The target was a thioredoxin family protein from Lewinellaceae.

Target sequence: MGLGLMGYDNWEEALTCAEKLEKPVFLMFTNRNRSEQSFERFIYPNKNVQQYLTGHFIPLLLFTDDKEDGEKNRKIENGRFLKNTQPFYILLDKNGQPLTGPWEYTRNPAIFLEKFKLGMHILEDSDARR

Starting minibinder sequence: MTEREFIDEVADQIDELAAALMTREEGQEFLARRLAEAGDLDEQLEAAFDLLLKVYARGYGSGDPEAERVFNRAFSAVDRFIDRLEREIDEAAQ

Computed backbone of the complex, before any changes:
Amino acid sequence: MGLGLMGYDNWEEALTCAEKLEKPVFLMFTNRNRSEQSFERFIYPNKNVQQYLTGHFIPLLLFTDDKEDGEKNRKIENGRFLKNTQPFYILLDKNGQPLTGPWEYTRNPAIFLEKFKLGMHILEDSDARR
Amino acid sequence: MTEREFIDEVADQIDELAAALMTREEGQEFLARRLAEAGDLDEQLEAAFDLLLKVYARGYGSGDPEAERVFNRAFSAVDRFIDRLEREIDEAAQ
Repeated sequence: MGLGLMGYDNWEEALTCAEKLEKPVFLMFTNRNRSEQSFERFIYPNKNVQQYLTGHFIPLLLFTDDKEDGEKNRKIENGRFLKNTQPFYILLDKNGQPLTGPWEYTRNPAIFLEKFKLGMHILEDSDARR
Repeated sequence: MTEREFIDEVADQIDELAAALMTREEGQEFLARRLAEAGDLDEQLEAAFDLLLKVYARGYGSGDPEAERVFNRAFSAVDRFIDRLEREIDEAAQ
């Protein structure tokens, strides 16, 4: 069951791409149960979310219930973010550092758009200060 | 009445209630009564999902602050009711 969103499923590959393209990362820890279905049903079909997300961010989708990578992904979430809940969302800069505070389960696309805009504003301020 | 017509009718009614400055309790009571007509808890949940999508689509991008207040109130009511249904379903499974 696909989200329709194409993204990396490997931390190192996503960050390598983000650094090369000088783009931030949208990181999602999710599972193939209710968490993924909620994002797929309520969030990603929103055209502004689709456009903003794919236009500005490298998507990194880490499934914590994956048969092969689930344990690895759970260790990343706990080790870097001290969390074990899904869904868990955060924006990272191209070096893997948080841009904004994380957010969790919501059915409201406006929350995603607010976070995306805040993340890009933070990056633009950082660039302007250089 | 088709499922689509039912959802449209409930969406109209929750928008009207939201415009009348409904309380949180009024919205929940209205949704409980109307969505019970969809069937069992699982059928009510599916109807509530469809209603949430409909309410969002009707309010999105209006640009009118008053319409956005009505939208936010209606959306929040349905979203909160979905949380309630999910809790009831989880409790029934125990």

Every verdict on binding came from a predicted interface, with structures and outcomes alike computed rather than measured.

## Variant 1

We began with L to R at position 52 of the binder, and it was predicted to be very harmful. In the starting design, L52 sat in the third helix, against the target's F42 and R107. With arginine, the binder had no reliable placement. A positive charge probably suited neither the aromatic ring nor the arginine beside it. The starting design remained the current lead.

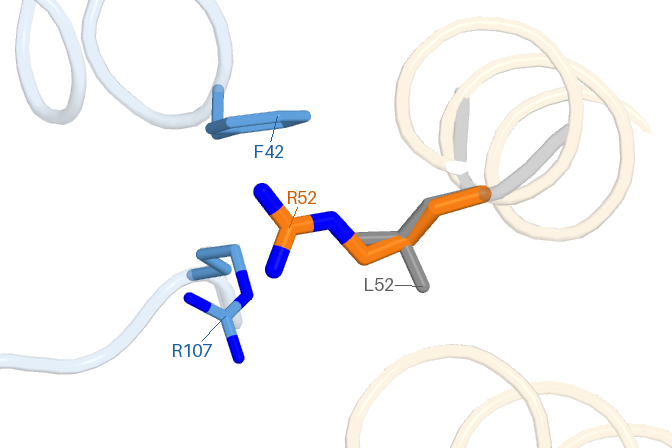
L to R at position 52, with the old side chain in gray, the new one in orange, and the target's F42 and R107 in blue. Throughout, dashed lines are the polar contacts of just the one model drawn; some don't hold up in repeat predictions, and the text doesn't count them.

## Variant 2

Next door, Y replaced L at position 53, with a strongly negative predicted effect. The leucine had also rested on the target's F42, and the tyrosine variant gave no convincing complex. Perhaps a rigid ring with a polar tip could not fit where a branched hydrocarbon had. L53 stayed.

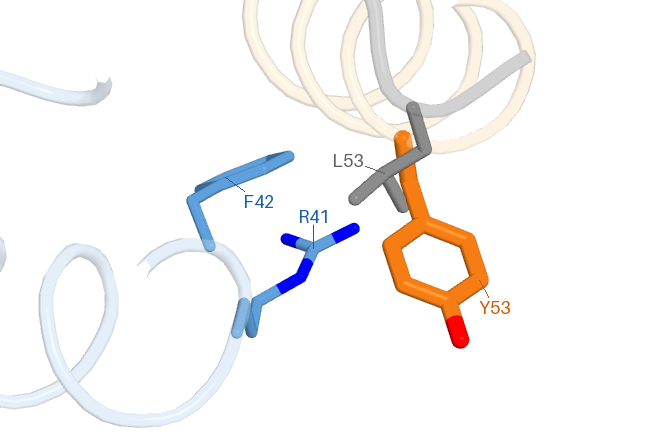
L to Y at position 53, with the target's R41 and F42.

## Variant 3

D to E at position 83, in the binder's fourth helix, was predicted to be highly harmful. D83 had formed a salt bridge with the target's R107. Glutamate kept the charge and added just one carbon, yet the docking became uncertain. That suggested the reach of the acid mattered as well as its charge, and the current lead kept its aspartate.

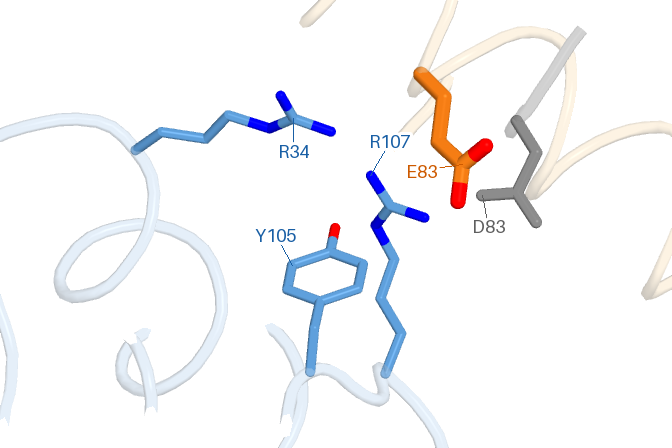
D to E at position 83, with the target's R34, Y105 and R107.

## Variant 4

For F to I at position 75, the predicted effect was large and negative. F75, also in the fourth helix, had lain against the target's N108, and isoleucine left no dependable binding arrangement. A flat ring can cover a loop residue broadly, which a smaller, branched side chain may have failed to do. The swap was dropped.

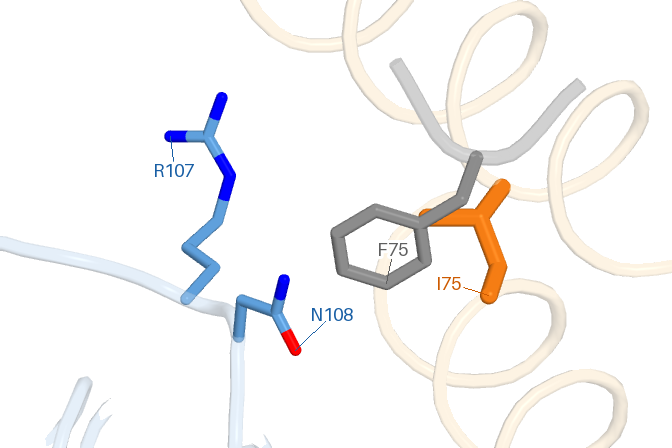
F to I at position 75, with the target's R107 and N108.

## Variant 5

Then came E to R at position 86, predicted to be severely harmful to the current lead. From the fourth helix, E86 had made salt bridges to two target arginines, R34 and R107. After the swap, the binder could not be placed with confidence. Reversing the charge presumably turned both attractions into repulsions, so E86 stayed.

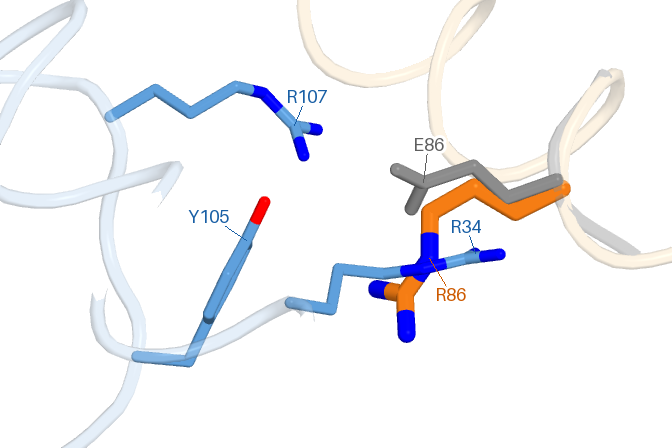
E to R at position 86, with the target's R34, Y105 and R107.

## Variant 6

Back at position 83, D to R had a sharply negative predicted effect. The aspartate's salt bridge to the target's R107 gave way to an unresolved interface. Arginine was both longer and oppositely charged. Taken with the glutamate result, this pointed to a need for a short acid here, and D83 was retained.

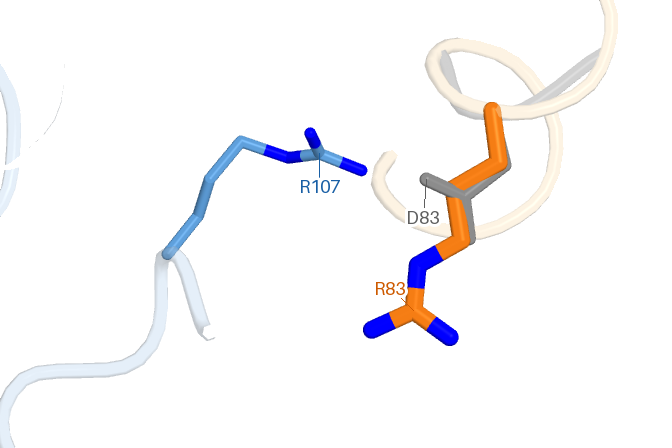
D to R at position 83, with the target's R107.

## Variant 7

E to K at position 46 was predicted to be very harmful. This took us to the third helix, where E46 had paired with the target's R41. No trustworthy complex emerged with lysine, which would have removed a salt bridge and set two positive charges close together. The current lead was unchanged.

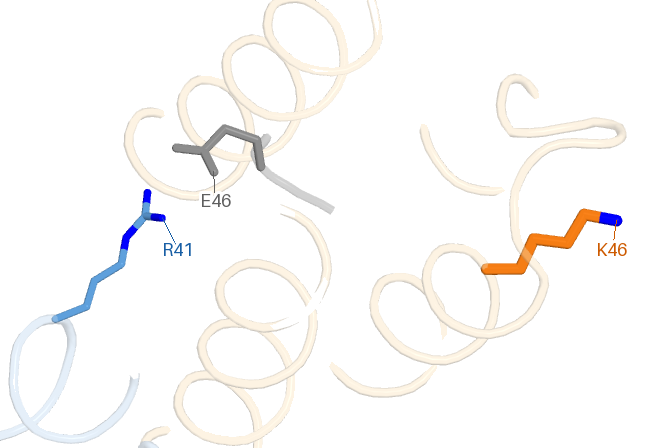
E to K at position 46, with the target's R41.

## Variant 8

At position 49, the swap was F to D, and its predicted effect was heavily negative. F49, in the third helix, had leaned on the target's R41 and F42. You might expect an acid to suit that arginine, but the variant found no clear seat. Aspartate may have been too short to preserve the packing, or its charge unwelcome near the binder's own E46 and D50. It was set aside.

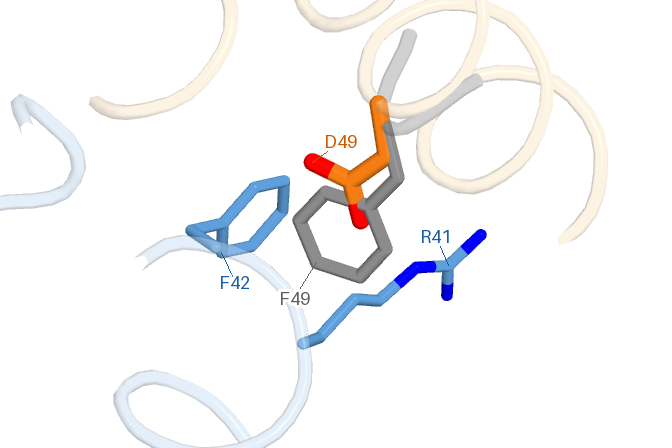
F to D at position 49, with the target's R41 and F42.

## Variant 9

Putting R in place of E at position 46 was predicted to be deeply harmful. As with lysine, the salt bridge to the target's R41 was no longer possible, and the binder's placement was doubtful. Two differently shaped bases had now fared alike, implicating the lost acid or the added positive charge. E46 remained.

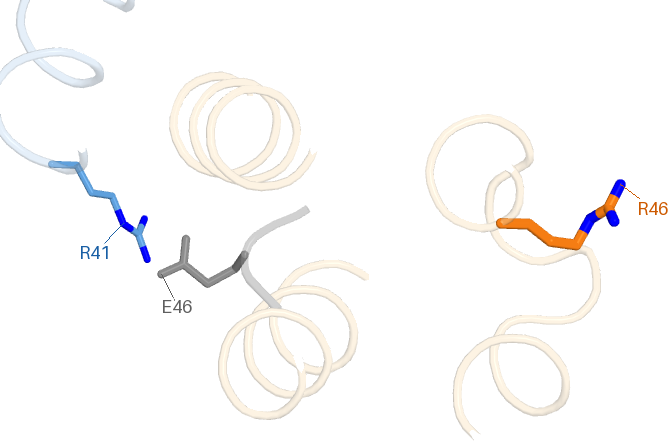
E to R at position 46, with the target's R41.

## Variant 10

L to M at position 52 was predicted to be harmful, though less so than the earlier swaps. Methionine kept the hydrophobic character with which leucine had met the target's F42 and R107, but the modelled complex was still unreliable. An unbranched, flexible chain perhaps filled that space less snugly. The current lead kept L52.

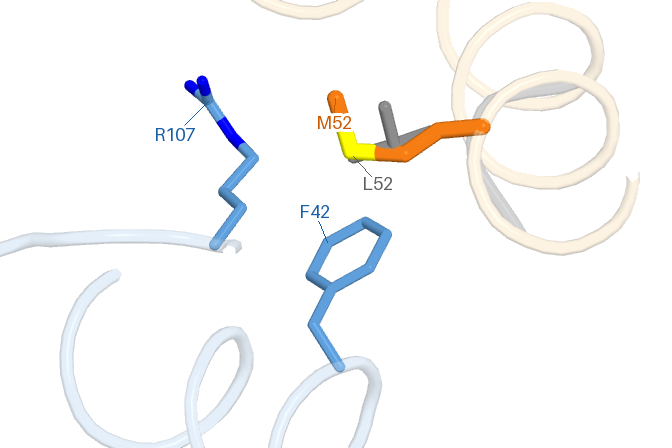
L to M at position 52, with the target's F42 and R107.

## Variant 11

The predicted effect of F to L at position 75 was strongly negative. Where phenylalanine had met the target's N108, leucine yielded no interface we could read with confidence. Neither it nor isoleucine had stood in for the ring, so hydrophobicity alone seemed insufficient, and F75 stayed.

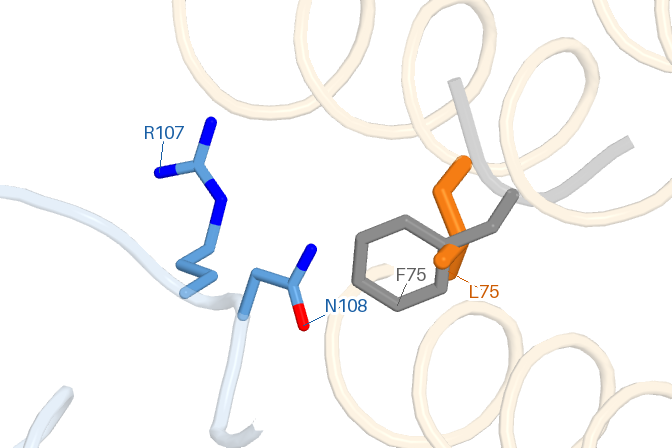
F to L at position 75, with the target's R107 and N108.

## Variant 12

At the same site, F to N at position 75 was predicted to be highly harmful. An amide could in principle hydrogen-bond with the target's N108, but this variant had no credible docking. Asparagine, like the two aliphatic residues, lacked the broad face that phenylalanine had offered. It was not carried forward.

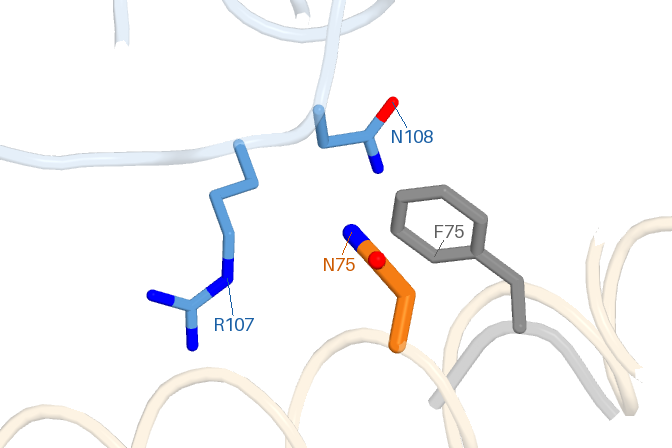
F to N at position 75, with the target's R107 and N108.

## Variant 13

With E to S at position 46, the predicted effect was again large and negative. Serine removed the salt bridge to the target's R41 without adding a positive charge, and the binder's position still became uncertain. Repulsion therefore could not explain all the results here. The simplest reading was that the acid itself was needed, and the current lead kept it.

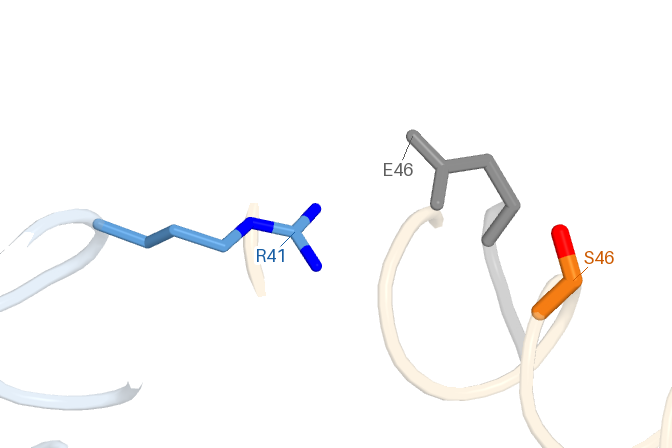
E to S at position 46, with the target's R41.

## Variant 14

Swapping L to F at position 52 was predicted to be very harmful. Leucine's contacts with the target's F42 and R107 had no dependable counterpart in this variant. A charged chain, a flexible chain and a ring had now all lost ground, suggesting a space closely matched to leucine's shape. L52 was kept.

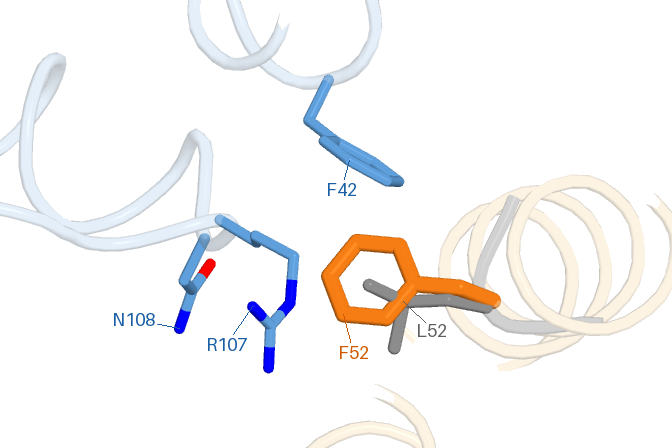
L to F at position 52, with the target's F42, R107 and N108.

## Variant 15

F to Q at position 49 was predicted to be very helpful. Glutamine still lay against the target's R41 and F42, as phenylalanine had, and it added a hydrogen bond to R41. Why might it have suited this spot when aspartate had not? It was longer and uncharged, so it could plausibly maintain the packing and offer the arginine an oxygen without crowding another charge among the binder's acids. This variant became the current lead.

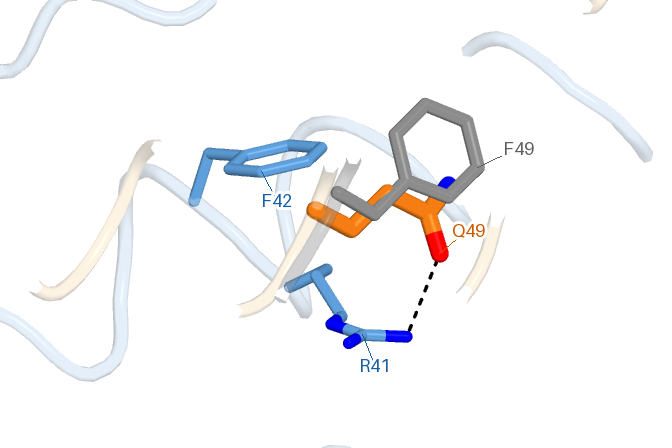
F to Q at position 49, with the target's R41 and F42.

## Variant 16

On that new background, I to M at position 82 had a strongly negative predicted effect. I82, in the fourth helix, had nestled against the target's R107, and methionine left the complex poorly defined. Arginine has a hydrocarbon stem as well as a charged tip, and compact isoleucine may have supported it better. The current lead kept I82 along with Q49.

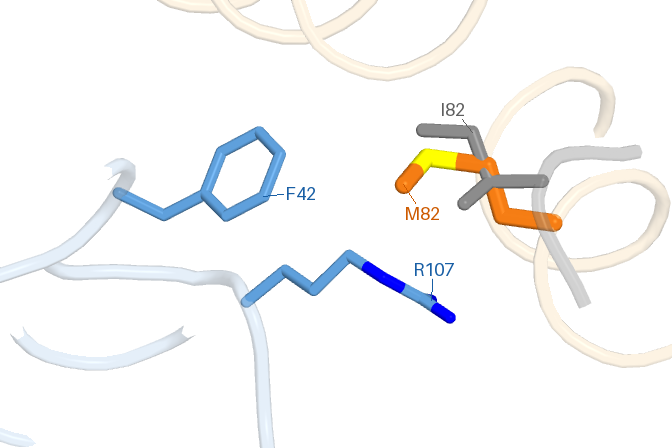
I to M at position 82, with the target's F42 and R107.

## Variant 17

F to Y at position 75 was predicted to be harmful, by a plain but not large margin. Tyrosine preserved the ring's contact with the target's N108 and added hydrogen bonds to the backbone of R107 and N108. Those contacts did not explain the loss. One possibility was that burying the hydroxyl cost more than its bonds repaid. F75 stayed in the current lead.

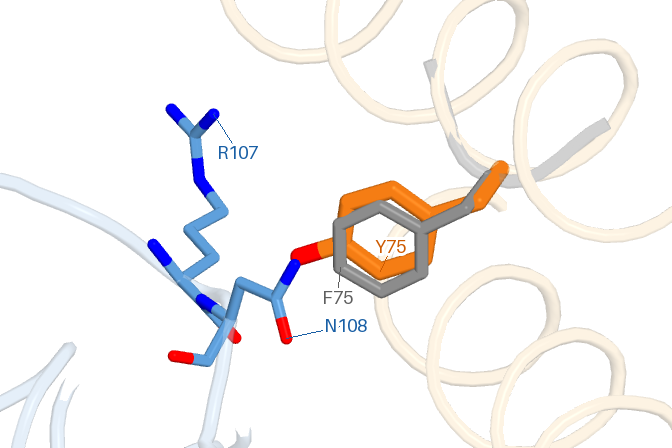
F to Y at position 75, with the target's R107 and N108.

## Variant 18

For Y to F at position 56, in the third helix, the predicted effect was clearly positive. Both rings rested on the target's P109, so the contacts alone did not account for the gain. Y56 had hydrogen-bonded to the target's N46 in the starting design, but that bond was already absent in the current lead. Removing an apparently unpartnered hydroxyl may have made the ring easier to bury. This swap was carried forward.

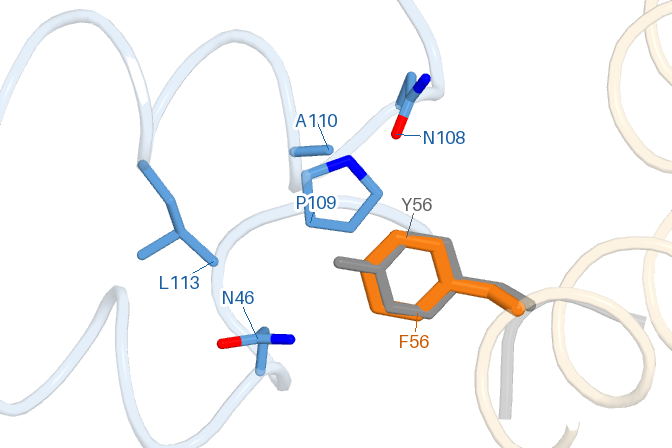
Y to F at position 56, with the target's N46, N108, P109, A110 and L113.

## The design and its target

The best design overall carried two swaps, F to Q at position 49 and Y to F at position 56. It was predicted to bind far better than the start, with a confidently modelled interface.

Final sequence: MTEREFIDEVADQIDELAAALMTREEGQEFLARRLAEAGDLDEQLEAAQDLLLKVFARGYGSGDPEAERVFNRAFSAVDRFIDRLEREIDEAAQ

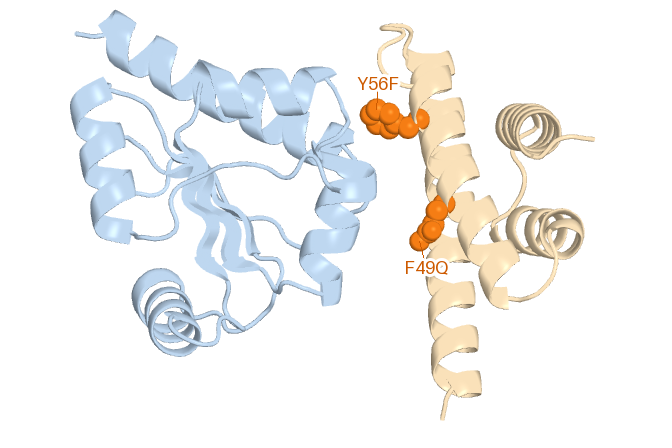
The whole final complex, with the target in pale blue, the binder in pale orange, and the side chains that differ from the start as orange spheres.

So what did this target want from a binder? The predictions favored acids around two target arginines. R41 paired with the binder's E46 and D50 and took a hydrogen bond from the neutral Q49. R107 paired with the binder's D79, D83 and E86, with D79 also bonding to its backbone, while I82 supplied a compact hydrophobic support.

Alongside those charges, the predictions favored closely fitted packing: the binder's L52 and L53 on the target's F42, and phenylalanines at binder positions 56 and 75 on the target's P109 and N108. The binder's loop residue Y60 ended up against the target's A110 and L113, although, like D50 and D79, it was never varied.

The things to avoid, by these predictions, were losing or reversing the acids at binder positions 46, 83 and 86, lengthening the one at 83, and putting aspartate at 49. Reshaping the side chains at 52, 53 and 82 was also disfavored, as was giving up the ring at 75. At both 56 and 75, the predictions preferred that ring without a hydroxyl.